Q: The target is the endoribonuclease YbeY from Caldithrix abyssi: MEISLHNESGRPGPEERPSRKLVEDVCRALKLEMLSCAIILTDDAYIRSLHKTYFNDPDTTDVITFDLGEEGIEGEIYICIDQAERQARQFGVSTLNEIRRLIIHGLLHLAGYDDRKEADRAEMKRMENGLYEKTKAW

The starting design is a 76-residue minibinder: MSISEMKVKLRILLVKIALEMEKGNSEKVEEAMEEFEEVIEEFEEYISKDKRKAKKYKKFIEENKEIYENLKAKHQ

Modelled complex:
């Protein structure tokens, strides 16, 4: 599995080695066969531009995922550091640990979990919380 | 560059082009467009060697090239 980290945010983010370890551990726990995973750290302007460019929708969000979806997963997880920081303050955790949670959230989407319906959202949240507690804190 | 790195780079560059156009930074727009053209050429050469690869990435290439041409037209 090829794992890469790209920082387009202009701000400090997680280190590559801990990020690689997280993706490997979560994929193992989910039995998720992933060919590649790219994590792209962004800011508010970047993720708004991404959302507008690819979805023709100016909504902001904390994470966007892409998957080719053919013969195994080739995933891209875009994370907004500005939004992660706001959420970290709200939840009383470090920004790095909120980014860790968002990476887990993106991996769950790539694994086929869905958060559009209330019942699905509750299950996805339980999985996310479990993986967050099981993996090494940052 | 691996195929995964090229895919990610192309998407990153398109977002950068769109973002810098909104800021009015023409020099950065043109620099990113030049880099996009280099990467897309390398990507297309890579997949031209294998019909299965060409089929696998056809939709990805078509979508991103269409976005690029639209941005290029707006920039001019």

Where do they meet?

A: The binder's first helix lies across target strands bearing Glu2, His6, Ala38, Ile40 and Glu76, and reaches a target helix running from Ala45 to Tyr54. The binder's third helix adds contacts near target Tyr54, Leu68 and Glu74. All structures and binding effects here are model predictions, so experiments could show otherwise.

Q: Binder Val15 rests against target Tyr46, Ser49 and Leu50. What happens to binding with Val15→Leu?

A: Predicted binding decreases. Leucine keeps those neighbours, but contacts with target His6, Ser36 and Ala38 disappear farther along. The longer side chain may nudge the helix out of place.

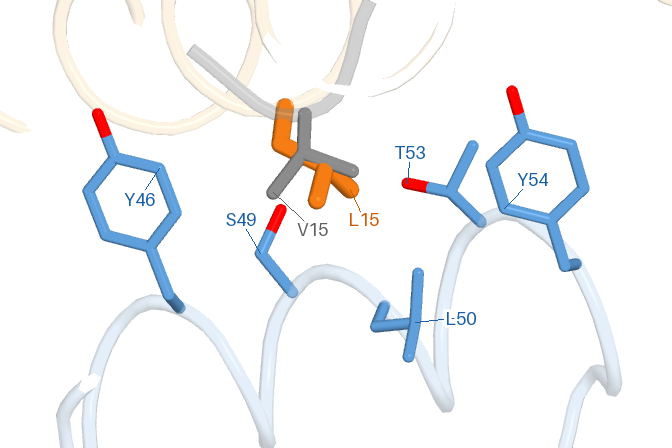
Val15→Leu near target Tyr46, Ser49 and Leu50, with the old side chain gray, the new one orange and target residues blue. Here and below, any dashes link polar atoms that lie close in one sampled model; only those that persist from model to model count as bonds in the text.

Q: Should Ile12→Thr, Glu22→Asn and Ile67→Asp go into affinity maturation? Ile12 touches target His6, Glu8 and Ile40, with a backbone hydrogen bond to Tyr46. Glu22 pairs with target Lys52, and Ile67 meets target Tyr54.

A: No; they are predicted to undermine binding severely, and no reliable complex emerges. Two greasy side chains turn polar and a salt bridge partner is removed, so any could be responsible.

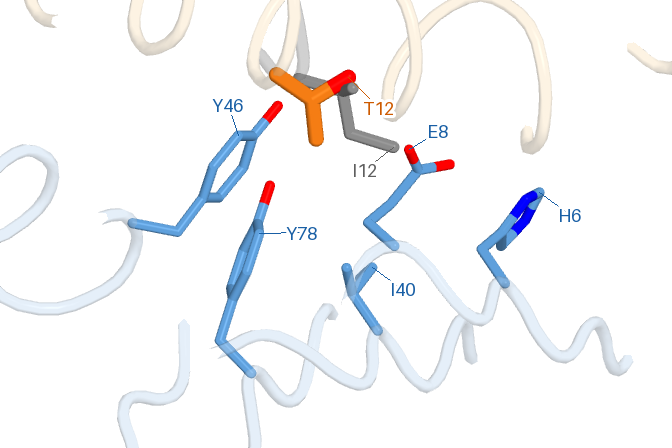
Ile12→Thr among target His6, Glu8, Ile40 and Tyr46.

Q: Is the binder improved by Ile12→Val alone, at that same spot?

A: It appears not; predicted binding worsens. Valine retains target Glu8 and Tyr46 but loses His6 and Ile40, probably because it is one carbon shorter.

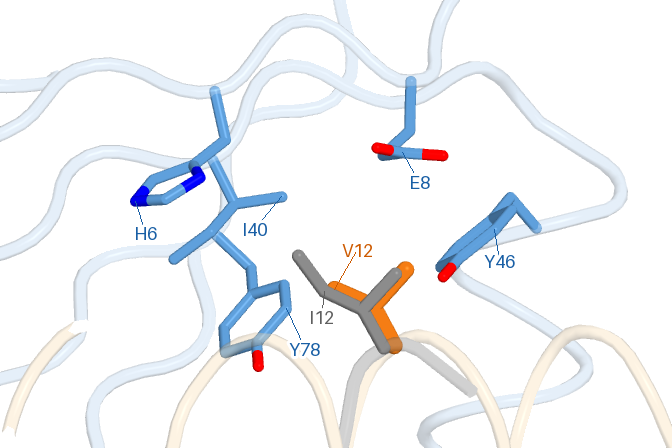
Ile12→Val beside target His6, Glu8 and Ile40.

Q: Does a variant with Val8→Asn, Leu14→Tyr and Leu19→Trp hold on more tightly? Val8 sits against target His6, Ala38, Ile40 and Glu76, Leu14 grazes Tyr54, and Leu19 lies on Ala45, Tyr46 and Ser49.

A: Seemingly not; its modelled grip loosens sharply, leaving its placement uncertain. Burying a polar amide or accommodating larger rings could be costly, but the effects cannot be separated.

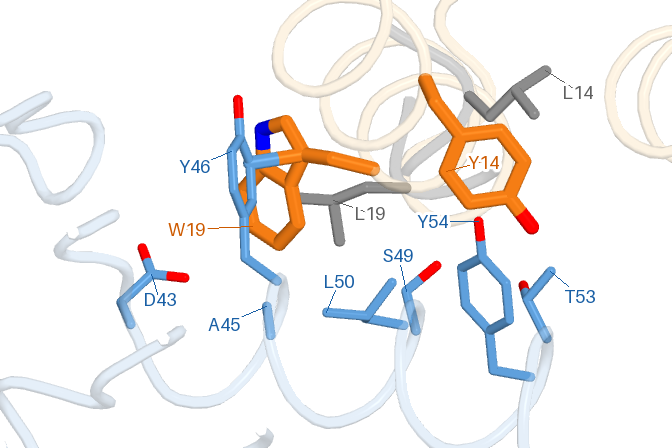
Leu19→Trp and Leu14→Tyr near target Ala45, Tyr46, Ser49 and Tyr54.

Q: Do Val8→Phe, Arg11→Asn and Leu19→Ile favour binding or disfavour it? Alongside those Val8 and Leu19 contacts, Arg11 lies against target Tyr54, Phe66 and Tyr78 and forms a salt bridge with Glu76.

A: They strongly disfavour it in the prediction, which yields no trustworthy arrangement. Asparagine lacks arginine's reach and charge, although crowding by phenylalanine or isoleucine's different branching might also contribute.

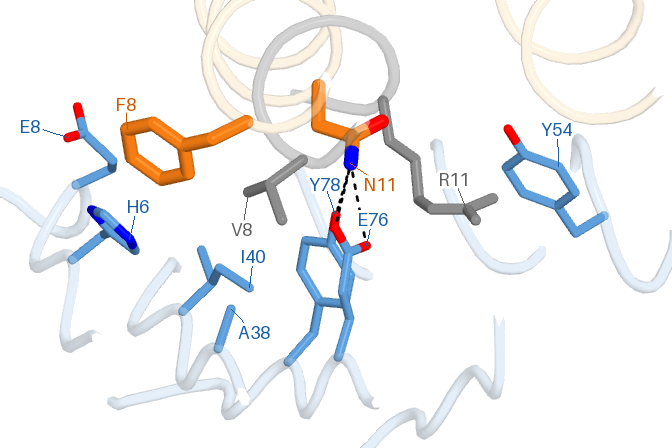
Arg11→Asn and Val8→Phe near target Ala38, Ile40, Glu76 and Tyr78.

Q: Binder Lys16 has no lasting contact with the target. What happens to binding with Lys16→Arg?

A: Predicted binding increases, and this becomes the running best. Arginine forms a salt bridge with target Glu8, hydrogen-bonds to its backbone and leans on Tyr46. Its broad, flat charged group probably engages both residues more readily than lysine's tip. Elsewhere, binder Val15 reaches target Tyr54, and binder Arg52 pairs with target Glu71.

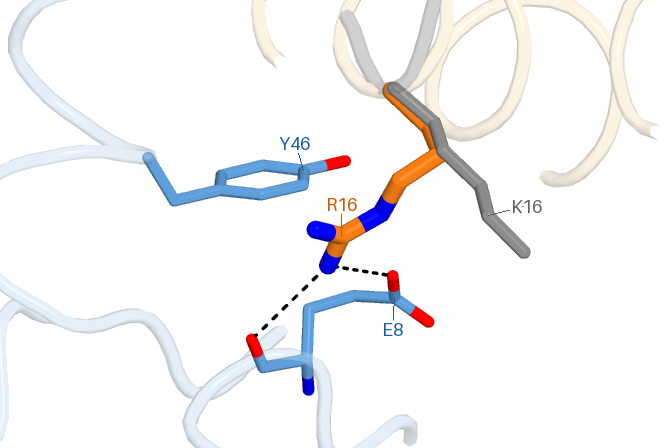
Lys16→Arg beside target Glu8 and Tyr46.

Q: Should Ser2→Phe, Ile12→Leu and Arg16→Lys join the maturation round? Ser2 hydrogen-bonds to target Glu2, while Ile12 and Arg16 both touch target Glu8 and Tyr46.

A: No; they seem to undermine predicted binding. Phe2 and Lys16 find no stable partners, and Leu12 keeps target Glu8, Ile40 and Tyr46 but loses His6. Undoing the helpful arginine likely explains some of the decline.

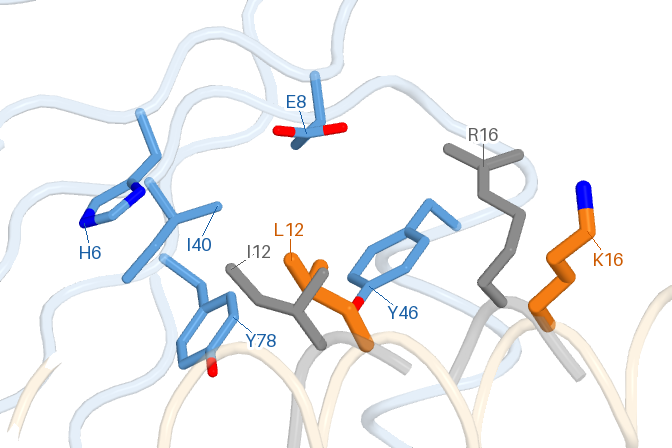
Ile12→Leu and Arg16→Lys near target His6, Glu8, Ile40 and Tyr46.

Q: With Arg16 in place and Ile12 still touching target His6, Glu8, Ile40 and Tyr46, is the binder improved by Ile12→Val?

A: It appears not; computed binding worsens again. Target His6 and Ile40 slip out of reach as before, so Arg16 apparently cannot compensate for the shorter side chain.

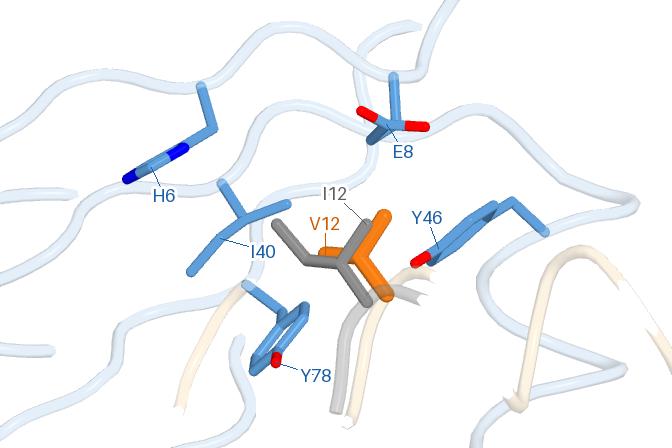
Ile12→Val near target His6, Ile40 and Tyr46.

Q: Does a variant with Glu5→Asp, Lys7→Asp and Asn64→Phe grip more tightly? Glu5 sits near the like-charged target Glu2, Lys7 touches Leu68 and pairs with Glu74, and Asn64 hydrogen-bonds to Tyr54.

A: Seemingly not; its predicted grip is much looser. Asp5 still faces target Glu2, Asp7 exchanges the salt bridge for an acidic neighbour, Glu76, and Phe64 only brushes Tyr54. Repulsion and lost polar bonds plausibly combine.

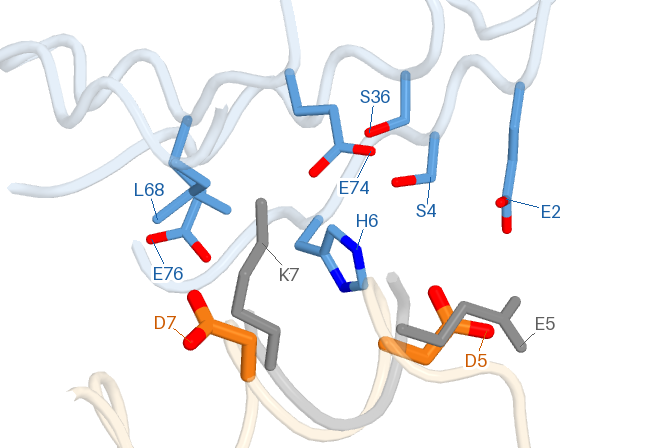
Lys7→Asp and Glu5→Asp near target Glu2, Glu74 and Glu76.

Q: Does Ile12→Phe favour binding or disfavour it, given isoleucine's fit among target His6, Glu8, Ile40 and Tyr46?

A: It disfavours predicted binding, by a wide margin. The ring touches only target Glu8 and Tyr46, and binder Val8, Arg11 and Val15 also lose contacts. A rigid ring probably fits poorly here and disturbs the helix's seating.

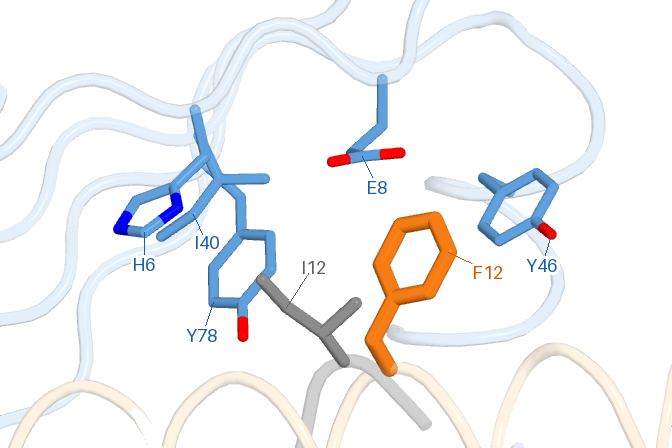
Ile12→Phe among target His6, Glu8, Ile40 and Tyr46.

Q: What happens with Arg11→Lys, Val15→Trp and Leu19→Ser? Arg11 pairs with target Glu76 amid aromatic rings, while Val15 and Leu19 cover the target helix around Tyr46 and Ser49.

A: Predicted binding decreases steeply, and the binder finds no convincing position. Since even leucine is unfavourable at position 15, tryptophan may crowd it, but this variant cannot tell us whether lysine alone could replace Arg11.

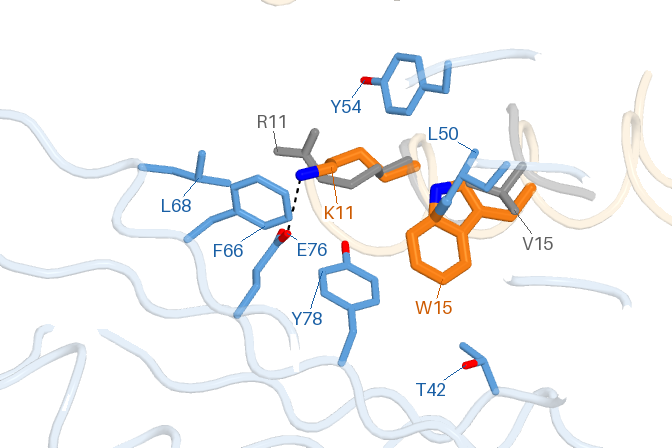
Val15→Trp and Arg11→Lys near target Leu50, Tyr54, Phe66 and Glu76.

Q: Should Ser4→Phe, Ile12→Arg and Ala32→Asn go into maturation? Ser4 hydrogen-bonds to target Glu2 and Ser36, Ile12 occupies its spot by His6 and Ile40, and Ala32, on the binder's second helix, has no regular target partner.

A: Yes; they boost predicted binding greatly, making this the running best. Phe4 spreads across target Ser36, Cys37, Ala38, Leu68, Glu74 and Gly75. Arg12 keeps His6, Ile40 and the backbone bond to Tyr46, adding a hydrogen bond to His6 and a salt bridge with Glu8. Asn32 stays uninvolved, and binder Arg16 retains only its salt bridge.

The ring probably covers surface that serine leaves open, while arginine's flexible stem packs and its tip finds polar partners. Neither can be credited separately.

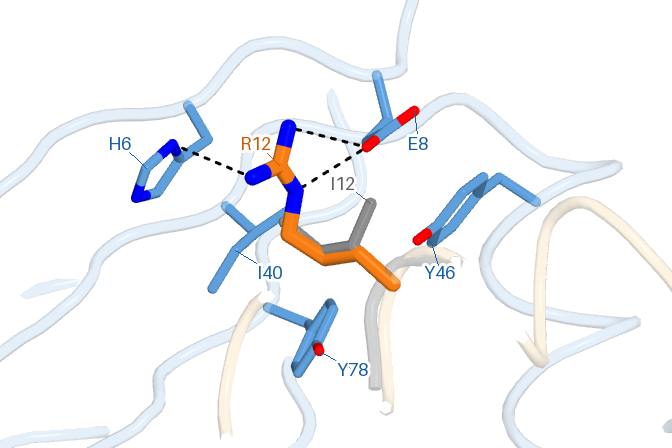
Ile12→Arg beside target His6, Glu8, Ile40 and Tyr46.

Q: Is that binder improved by Phe4→Tyr, Arg12→Thr and Lys56→Glu? Phe4 and Arg12 make the contacts just described, and Lys56 touches target Glu70 and pairs with Glu71.

A: It appears not; predicted binding worsens greatly. Tyr4 shifts toward target Glu2 and Leu35, Thr12 loses His6 and the Glu8 salt bridge, and Glu56 faces the acidic Glu71 and Glu74. Removing positive charge from beside these acids is a likely contributor.

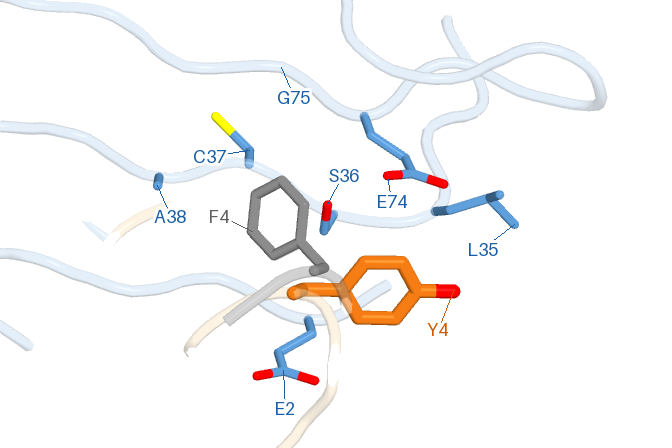
Phe4→Tyr near target Glu2, Leu35, Ser36 and Glu74.

Q: Binder Glu5 touches target Glu2 despite their matching charges. Does the Glu5→Gln variant hold on more tightly?

A: Seemingly not; its modelled grip stays similar, and the running best keeps Glu5. Glutamine removes the like-charge pairing and hydrogen-bonds to target Glu2 and Ser4. These contacts do not explain the lack of gain.

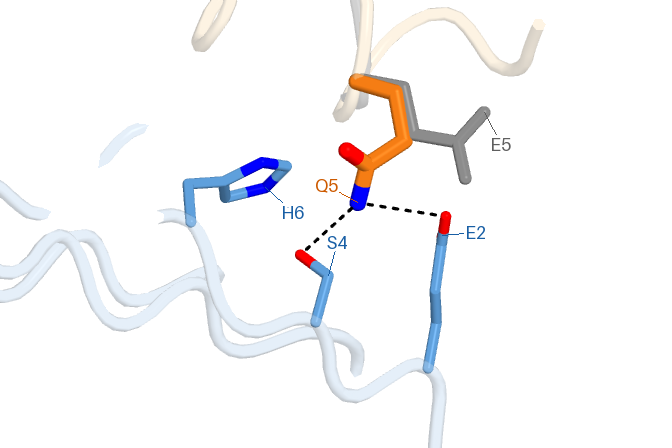
Glu5→Gln beside target Glu2, Ser4 and His6.

Q: Binder Arg11 now touches target Leu50, Tyr54, Phe66 and Tyr78, and pairs with Glu76. Does Arg11→Ala favour binding or disfavour it?

A: It heavily disfavours predicted binding, and no dependable complex remains. This lone substitution suggests Arg11 is an anchor: a methyl group can neither fill the aromatic pocket nor balance its acid.

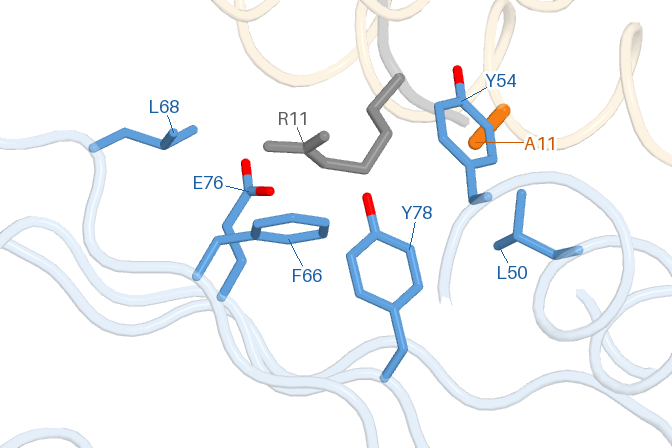
Arg11→Ala near target Tyr54, Phe66, Glu76 and Tyr78.

Q: What happens with Arg11→Met, Leu14→Ala and Glu22→Leu? Arg11 occupies that pocket, Leu14 skims target Tyr54, and Glu22 pairs with target Lys52.

A: Computed binding decreases drastically, with no clear docking position. Methionine is long but uncharged, and leucine cannot pair with lysine. Losing both salt bridges may be the cause, though neither loss is isolated.

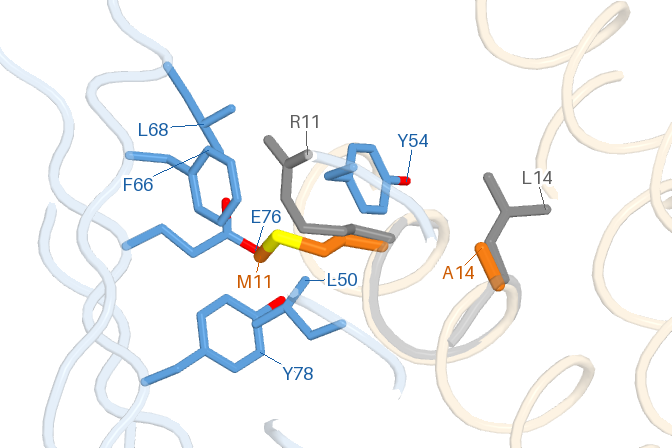
Arg11→Met and Leu14→Ala, laid onto the earlier design's pose, near target Tyr54, Phe66 and Glu76.

Q: Should Phe4→Tyr, Glu5→His and Phe60→Ile enter maturation? Phe4 covers the patch around target Ala38 and Gly75, Glu5 touches Glu2, and Phe60 rests on Leu68.

A: No; they seem to weaken predicted binding. Tyr4 keeps most of the patch and hydrogen-bonds to the backbone of target Ala38 and Gly75, while His5 bonds to Glu2. However, Ile60 leaves Leu68, and binder Lys7 loses its salt bridge with target Glu74. The losses may outweigh the new bonds.

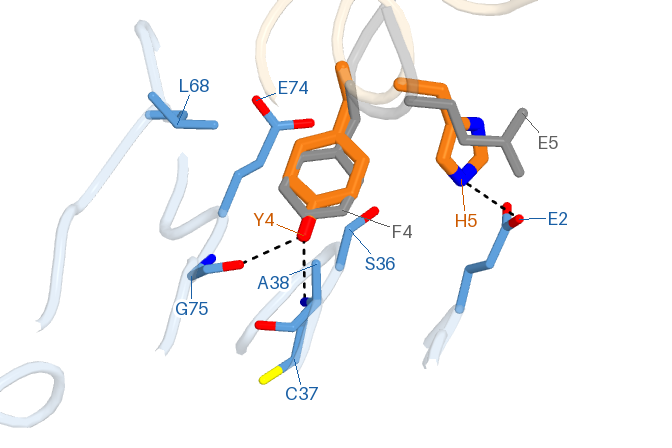
Phe4→Tyr and Glu5→His near target Glu2, Ala38 and Gly75.

Q: Binder Leu19 lies on target Ala45, Tyr46 and Ser49. Is the design improved by Leu19→Tyr?

A: It appears not; modelled binding worsens. Tyrosine keeps Ala45 and Tyr46 but loses Ser49, as does the backbone hydrogen bond from binder Val15. The larger ring may keep the two helices from settling together.

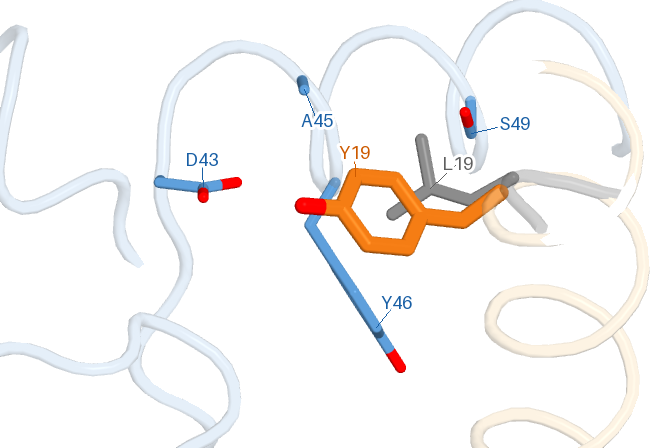
Leu19→Tyr beside target Ala45, Tyr46 and Ser49.

Q: Which design comes out best overall?

A: The one carrying Ser4→Phe, Ile12→Arg, Lys16→Arg and Ala32→Asn, whose interface is confidently modelled and whose predicted binding far exceeds the starting design's: MSIFEMKVKLRRLLVRIALEMEKGNSEKVEENMEEFEEVIEEFEEYISKDKRKAKKYKKFIEENKEIYENLKAKHQ

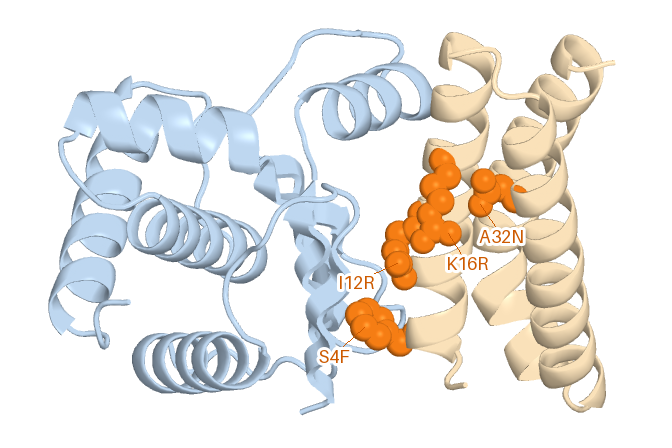
The whole final complex, with the target pale blue, the binder pale orange and side chains that differ from the start as orange spheres.

Q: What does this target want from a binder?

A: The predictions favour a helix that pairs arginines with the target's acids and packs compact side chains alongside. Single substitutions support Arg11 in the aromatic pocket by target Glu76, Arg16 beside target Glu8, and Val15 and Leu19 against the target helix. Position 12 seems to need a side chain reaching both target His6 and Ile40, as isoleucine and arginine do.

Evidence from combined substitutions favours Arg12, Phe4 over the patch around target Ala38, and a small, nonpolar Val8. It also supports keeping Lys7 and Lys56 by the target's acids, Glu22 by target Lys52, and Phe60 on target Leu68.

The predictions argue against truncating Arg11, placing valine or phenylalanine at position 12, enlarging positions 15 or 19, and bringing acids near target Glu71, Glu74 and Glu76. An extra hydrogen bond, as glutamine at position 5 shows, need not improve predicted binding.